Biochemist: The target is ribosomal RNA large subunit methyltransferase H from Betaproteobacteria.

Target sequence: MKIKIISIGNKMPGWIKEAFDGYISKLNHDFSPQLVEIKPEKKFDSIEQKKISESEKILSHLDKEFLIVLDEKGGQFTSQELALKLNHWSEHFKDIAFVIGGADGIHENILRKANLTWSLSKSTFPHAIVRVLVAEQLYRAHSILENHPYHRE

Starting minibinder: ALREIFKEFLEFLREFGDQEHFEILFEVFVRFLKLRNPDLNPEFLDFLKTFERKDRREFKLEKI

Predicted starting complex, target first:
């Protein structure tokens, strides 16, 4: 199984990069994601046009992956539920992708293609931290599958 | 190295600094430090715990 994390946002602070890489480095080869950073759209006539442009760039990195989209209105999952999903995906799909939108959110073009929408919390987060939270949650779910003590924290 | 990482984190907090984001950002940062440094210096860990327990308005950057 190959995992992509496609995120709008580049030029992150060094500690964000180190935190993300730190969690990803602890995943087994089969669960270690590739990060795809997409530069935020700077020139746009409207927020809608910005989101459309960003969605087109995200779609250019997708083919037939099982698509999970981070969205505040998505489903919330316990760590156990996420572990079960991760195990199921590893058994049934060759490729999966997580999509993290920009500061203005995800365009409907992406949401309509999503196989699953995932909400990390009822609260909003600064965009820059979402990738670290996704990496941490993947590591926690992976730790459950391997019965590693990290997941009990 | 840890001092420079912490300074960078505090600068990041300035851009996103409200009470709600502060708590989650600090939690993520502490988890990152523990992940990177399993043998984290006890004095520095105590400093971080003190920082976590205080109202953000009481924290002074010069203590870093």
């Amino acid at each position: 199984m190959k995992i992509k994390i496609i995120s709008i946002g580049n030029k992150m602070p060094g500690w964000i990069k180190e935190a993300f890489d730190g969690y990803i480095s602890k995943l087994n080869h089969d669960f270690s994601p590739q990060l795809v950073e997409i530069k935020p759209e700077k020139k746009f006539d409207s927020i809608e046009q910005k989101k459309i442009s960003e969605s087109e760039k995200i779609l250019s990195h997708l083919d037939k992956e099982f698509l999970i989209v981070l969205d505040e209105k998505g489903g919330q999952f316990t760590s156990q539920e996420l572990a079960l999903k991760l195990n199921h995906w590893s058994e049934h799909f060759k490729d999966i992708a997580f999509v993290i939108g920009g500061a203005d959110g995800i365009h409907e073009n992406i949401l309509r293609k999503a196989n699953l929408t995932w909400s990390l919390s009822k609260s909003t987060f600064p965009h820059a931290i979402v990738r670290v939270l996704v990496a941490e949650q993947l590591y926690r779910a992976h730790s459950i599958l391997e019965n590693h003590p990290y997941h009990r924290e | 190295a840890l001092r420079e990482i912490f300074k960078e984190f505090l600068e990041f907090l300035r851009e996103f600094g409200d009470q709600e984001h502060f708590e989650i950002l600090f939690e993520v940062f502490v988890r990152f430090l523990k992940l990177r440094n399993p043998d984290l210096n006890p004095e520095f860990l105590d400093f971080l715990k003190t920082f976590e327990r205080k109202d953000r308005r009481e924290f002074k950057l010069e203590k870093i």

Structural biologist: All the structures and effects on binding here are computer predictions, not laboratory measurements.

Biochemist: The first round makes E8S+F12W+L35F in the binder. What happens?

Structural biologist: E8 and F12 sit in helix 1 and L35 in helix 2, with no contacts to assign, because the starting design has no reliable placement on the target. Computed binding stays about level. The variant finds no definite position either, so the start remains the current lead.

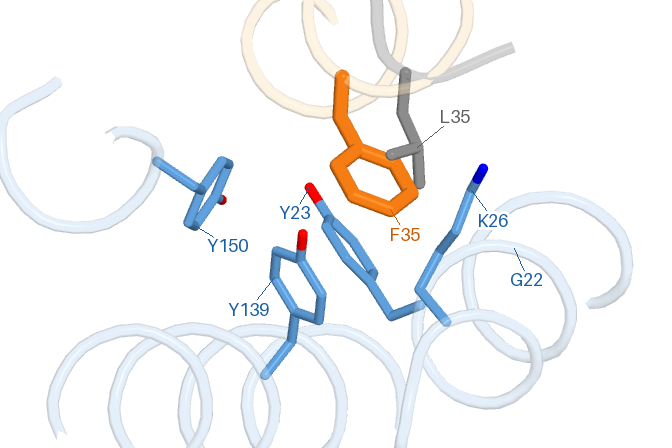
Binder replacement L35F near target G22, Y23, K26 and Y139, with the old side chain gray, the new one orange and target residues blue. Only one of the repeated predictions is pictured each time, with dashes for its possible hydrogen bonds; the text counts only contacts that most of the models share.

Biochemist: What about L35F+F51E+D55L?

Structural biologist: F51 and D55 belong to helix 3 and, like L35, have no dependable contacts yet. The modelled interaction gets stronger, making this the current lead. F35 now lies against target G22, Y23, K26 and Y139, where a flat ring plausibly suits the tyrosines and the space over glycine. E51 and L55 make no persistent target contact, but L35F brought no gain with different companions, so it cannot take sole credit.

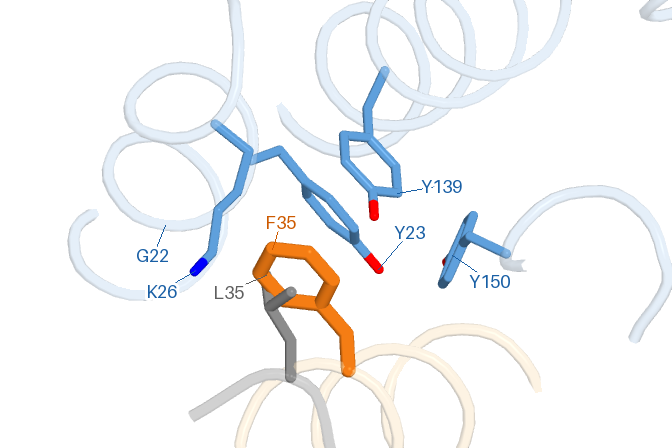
L35F with target G22, Y23, K26 and Y139.

Biochemist: Next is F12W+H21N. What do those residues touch?

Structural biologist: Binder F12 rests on target W15 and I129, while H21, in a loop, hydrogen-bonds to target T124, including its backbone. Computed binding goes up, and both replacements are kept. W12 also reaches target P13 and P126, whereas N21 only grazes T124 and P126, and binder R31 loses its salt bridge to target E136. The broader ring against the prolines may outweigh those losses, though the replacements are not separated.

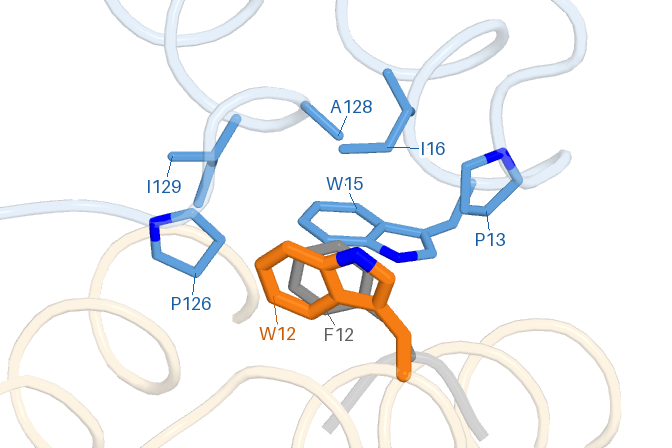
F12W among target P13, W15, P126 and I129.

Biochemist: And R31M+F35G, both in helix 2?

Structural biologist: Binder R31 leans on target E136, close to the like-charged R140, and F35 covers the patch around target Y23. Computed binding drops sharply, so the current lead stands. The variant has no trustworthy placement. Glycine removes the ring and tends to loosen helices, while methionine gives up the charge that complements E136. Either could be responsible.

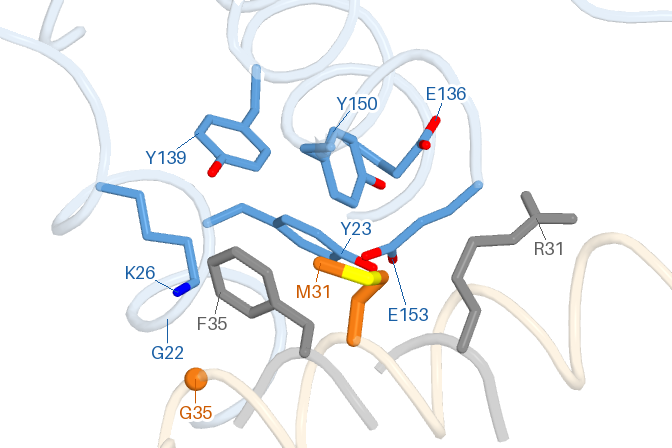
R31M+F35G near target Y23, K26, E136 and Y139.

Biochemist: How does I5Y+R31Y fare?

Structural biologist: I5, in binder helix 1, just brushes target W15 and E18, and R31 lies against target E136. The modelled interaction becomes much weaker, and the pair is dropped. Again no clear binding position emerges. Both variants lacking R31 fare poorly, suggesting that arginine is useful there, but each carries a second replacement.

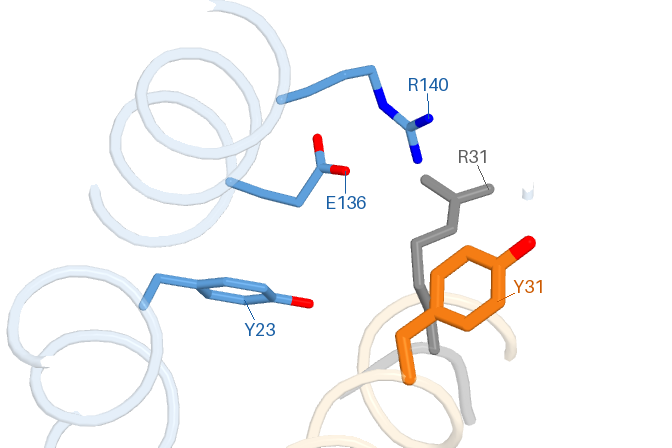
R31Y beside target Y23, E136 and R140.

Biochemist: What does E8Q do alone?

Structural biologist: Binder E8 lies against target G14 and W15 and hydrogen-bonds to their backbone. Computed binding is essentially unchanged, so E8 stays for now. Q8 keeps the hydrogen bonds with less packing, and binder I5 settles against target E18. These bonds apparently do not need a negative charge.

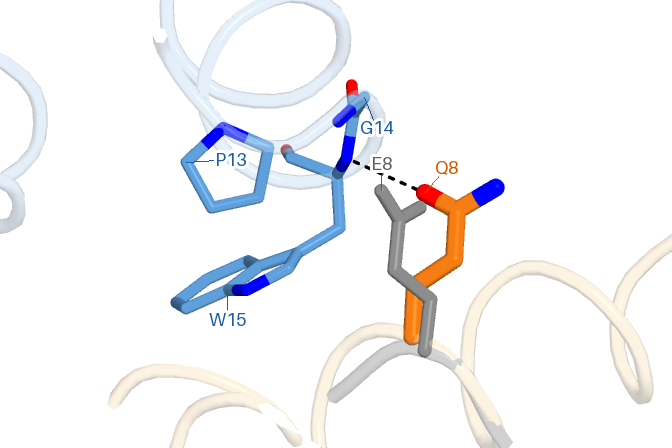
E8Q next to target P13, G14 and W15.

Biochemist: Then F32L?

Structural biologist: F32, in binder helix 2, sits against target E18 and A19. Computed binding falls steeply, and the replacement is rejected. With no credible placement, there are no new contacts to explain why. Branched leucine may fit this stretch of target helix poorly, which does not establish that a ring is required.

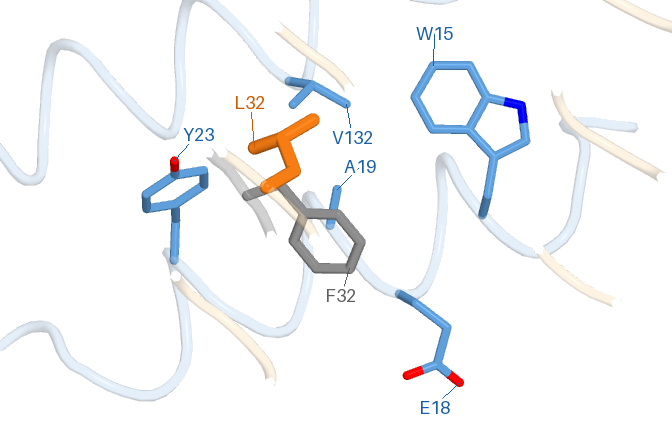
F32L near target W15, E18, A19 and Y23.

Biochemist: What comes of E8F+F35Q?

Structural biologist: Binder E8 bonds to the backbone of target G14 and W15, and F35 contacts target G22, Y23, K26 and Y139. The modelled interaction weakens greatly, leaving the current lead in place. The binder's position becomes uncertain. Phenylalanine's side chain cannot make those hydrogen bonds, and glutamine puts a polar group among tyrosine rings, so both are plausible causes.

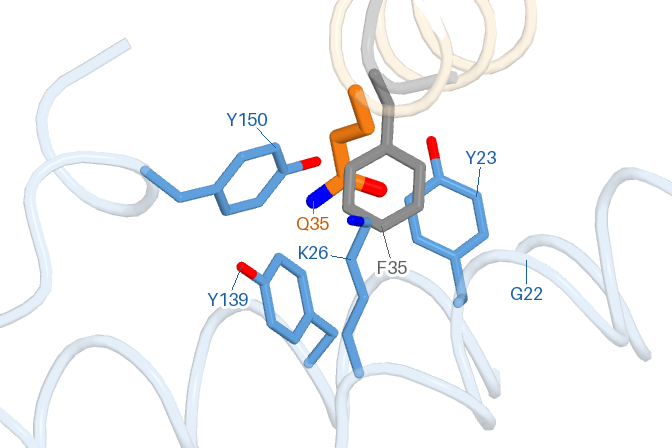
F35Q with target G22, Y23, K26 and Y139.

Biochemist: And F16Y+F32L+F35L?

Structural biologist: F16, in binder helix 1, touches target P126, while F32 meets target E18 and A19, and F35 the Y23 patch. Computed binding goes far down, and none is kept. The variant loses any well-defined placement. F32L does that by itself, so this round says little about the other replacements.

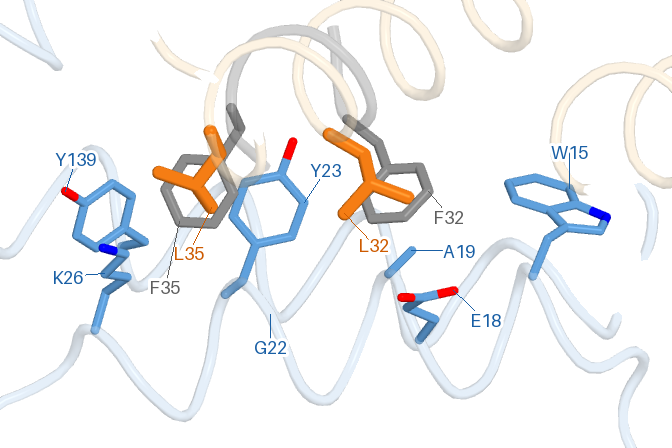
F32L and F35L facing target E18, A19, G22, Y23 and Y139.

Biochemist: Now E8S on its own?

Structural biologist: Binder E8 is still packed against target G14 and W15, bonding to their backbone. The modelled interaction strengthens, and this becomes the current lead. S8 preserves the hydrogen bonds, binder I5 now rests on target W15 and E18, and binder F32 reaches target Y23. Since glutamine made no difference, serine's shortness probably matters, letting the helices nestle closer. The same replacement showed no benefit in the first round, when the design lacked a stable placement.

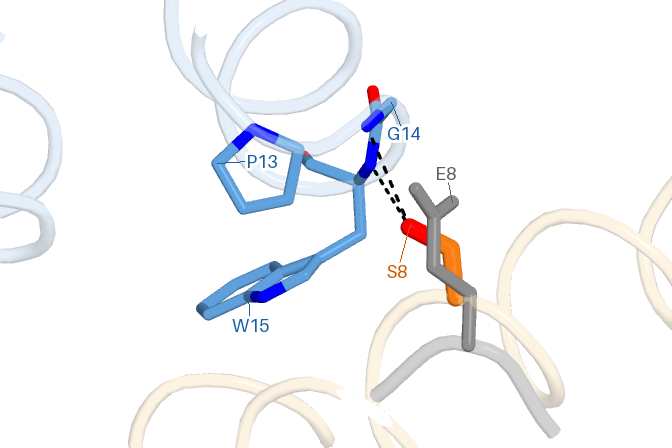
E8S beside target P13, G14 and W15.

Biochemist: What happens with S8A+F16I+F35E?

Structural biologist: Binder S8 holds the backbone of target G14 and W15, F16 touches target P126, and F35 covers its usual patch, now including target Y150. A large fall in computed binding follows, so the set is discarded. No convincing placement remains. Losing the serine hydroxyl could hurt, as could exchanging a ring for an acid among tyrosines, but no replacement can be singled out.

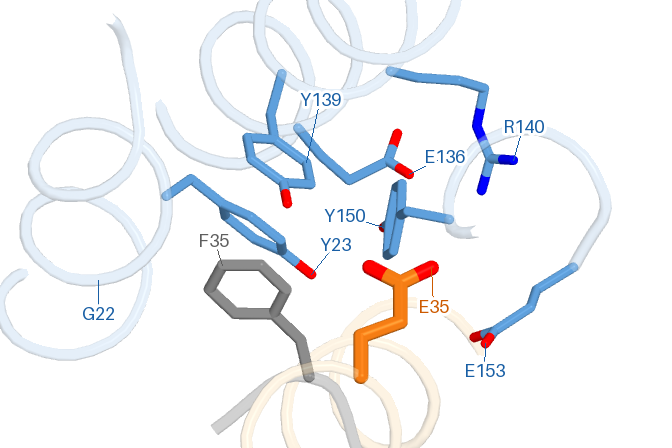
F35E overlaid on the earlier design's pose, near target Y23, E136, Y139 and Y150.

Biochemist: How about F35W?

Structural biologist: Binder F35 contacts target G22, Y23, K26, Y139 and Y150. The modelled interaction gets weaker, so phenylalanine stays. W35 touches the same residues, but binder R31 no longer packs against target E136. The bulkier ring may nudge helix 2 out of its preferred seat.

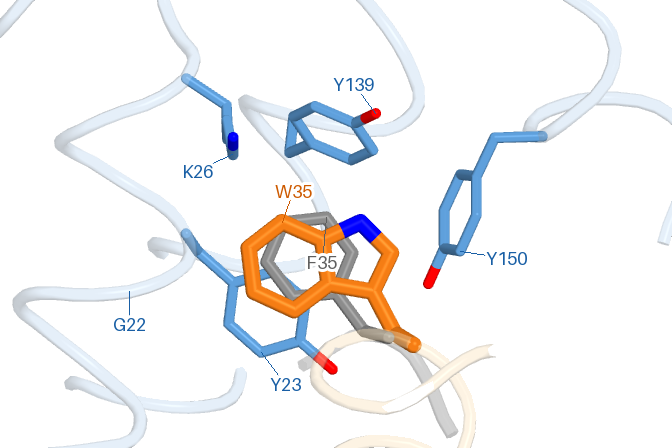
F35W amid target G22, Y23, K26, Y139 and Y150.

Biochemist: What about L61R, in helix 3?

Structural biologist: Binder L61 has no lasting contact with the target. Computed binding holds steady, and the current lead is retained. R61 does not engage the target either, which probably explains why adding a charge here matters so little.

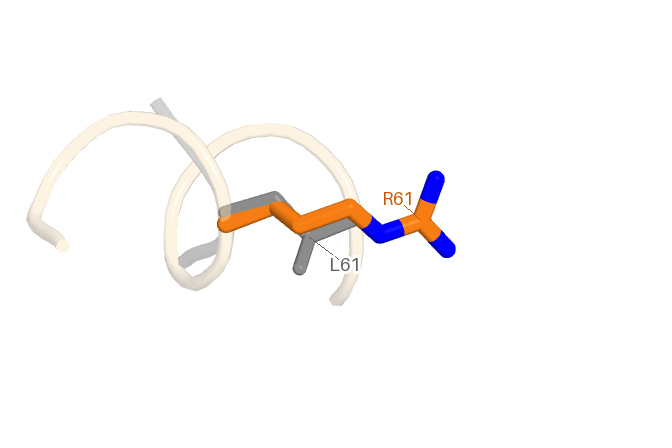
L61R, with no target residue near enough to draw.

Biochemist: And L25Y?

Structural biologist: L25, in binder helix 2, lies on target P126 and I129. The modelled interaction is about as strong as before, so leucine remains. Y25 keeps those partners, binder N21 gains a hydrogen bond to target S123 and contact with F125, and binder V28 meets target W15. The contacts do not explain why these additions bring no gain.

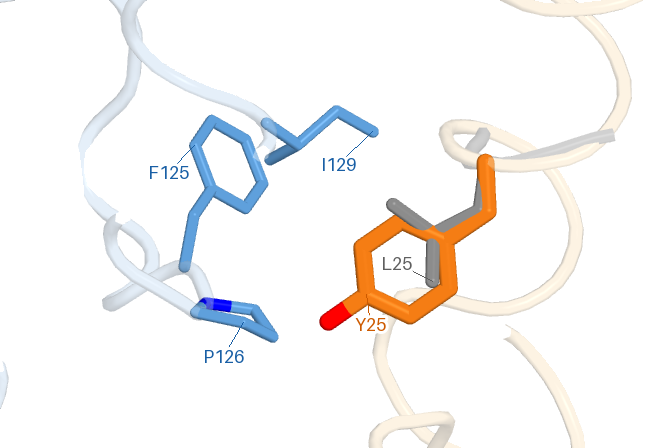
L25Y against target F125, P126 and I129.

Biochemist: What does its neighbor do with I24F?

Structural biologist: Binder I24 touches target F125. Computed binding rises, and I24F joins the current lead. F24 keeps that contact and extends to target L133. The longer, flat side chain likely covers more of this hydrophobic surface than isoleucine can.

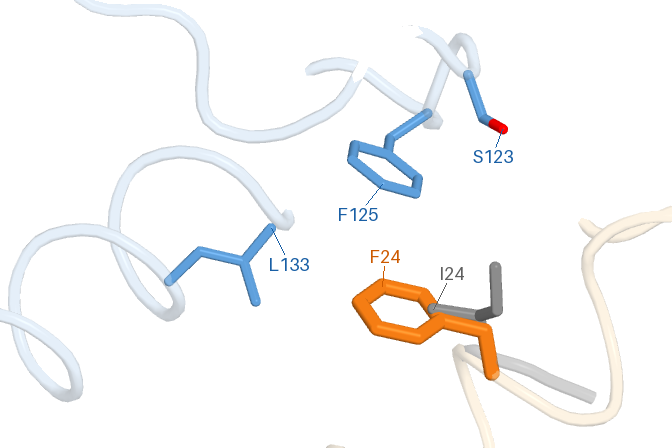
I24F with target S123, F125 and L133.

Biochemist: Next, A1G+F16E+F32A?

Structural biologist: Binder A1, at the N-terminus, makes no regular target contact. F16 rests on target P126, and F32 on target E18, A19 and Y23. The modelled interaction grows stronger, and all three are carried forward. G1 stays uninvolved, E16 still touches P126, and A32 keeps A19 and Y23. Binder D18 now meets target P126, N21 bonds to the target T124 backbone, and R31 regains its salt bridge with target E136. Meanwhile binder W12 leaves target I129, and F35 leaves Y150. Alanine may allow a close approach that leucine obstructs, but its contribution is not isolated.

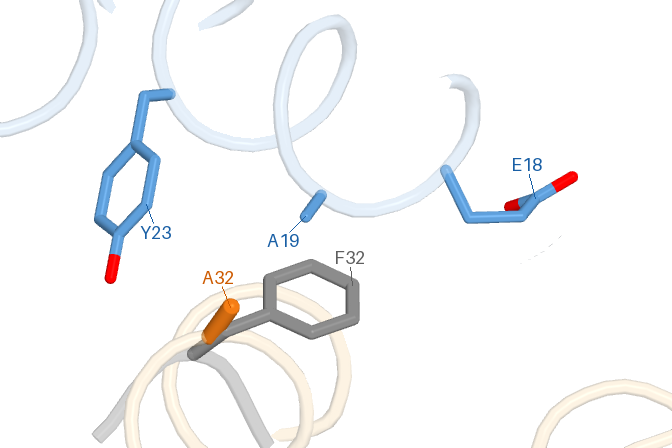
F32A facing target E18, A19 and Y23.

Biochemist: And S8A+F29Y?

Structural biologist: Binder S8 hydrogen-bonds to the backbone of target G14 and W15, and F29, in helix 2, lies against that tryptophan. Computed binding goes down, so neither is adopted. A8 merely touches W15, while Y29 bonds to its backbone and adds contact with target A19. Binder W12 shifts from target P13 to I129, and L25 gains target F125 and L133, but D18 loses target P126 and N21 its bond to target T124. The new hydrogen bond may not repay those lost, though either replacement could drive the rearrangement.

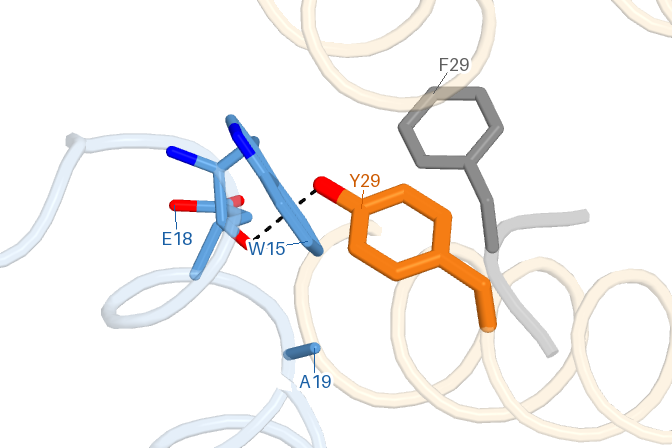
F29Y near target W15, E18 and A19.

Biochemist: Which design comes out best overall?

Structural biologist: The one carrying A1G+E8S+F12W+F16E+H21N+I24F+F32A+L35F+F51E+D55L. Its computed binding is far above that of the start, and its interface is predicted with confidence.

Final minibinder: GLREIFKSFLEWLREEGDQENFEFLFEVFVRALKFRNPDLNPEFLDFLKTEERKLRREFKLEKI

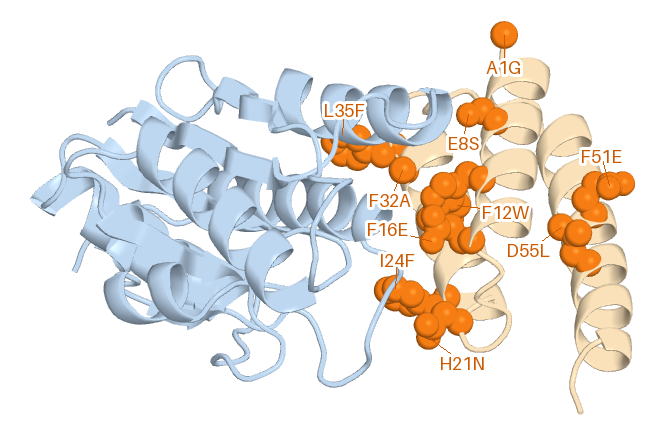
The whole final complex, with the target pale blue, the binder pale orange and side chains that differ from the start as orange spheres.

Biochemist: So what does this target want from a binder?

Structural biologist: The predictions favor two helices presenting mostly hydrophobic side chains, with a few well-placed polar ones. Binder I5, F9, W12 and F29 gather around target W15, with W12 also covering P13, P126 and A128. Binder position 8 does best with a small hydrogen-bonding residue, serine, against the target backbone at G14 and W15.

The hydrophobic surface of target F125, P126, I129 and L133 is met by binder F24, L25 and V28, and phenylalanine is preferred over isoleucine at 24. Binder E16 and D18 border target P126, and N21 bonds to the T124 backbone. Further along helix 2, alanine at 32 fits against target A19 and Y23, and phenylalanine is the favored ring at 35, over target G22, Y23, K26 and Y139. Binder R31 and R36 form salt bridges with target E136 and E18, respectively.

The predictions argue most directly against leucine at 32 and tryptophan at 35. They also discourage losing R31, removing hydrogen bonding at 8, or putting glycine or polar residues at 35, although that evidence comes from combined replacements. Helix 3 makes no steady contact with the target, so the modelled interface rests on the first two helices and their connecting loop.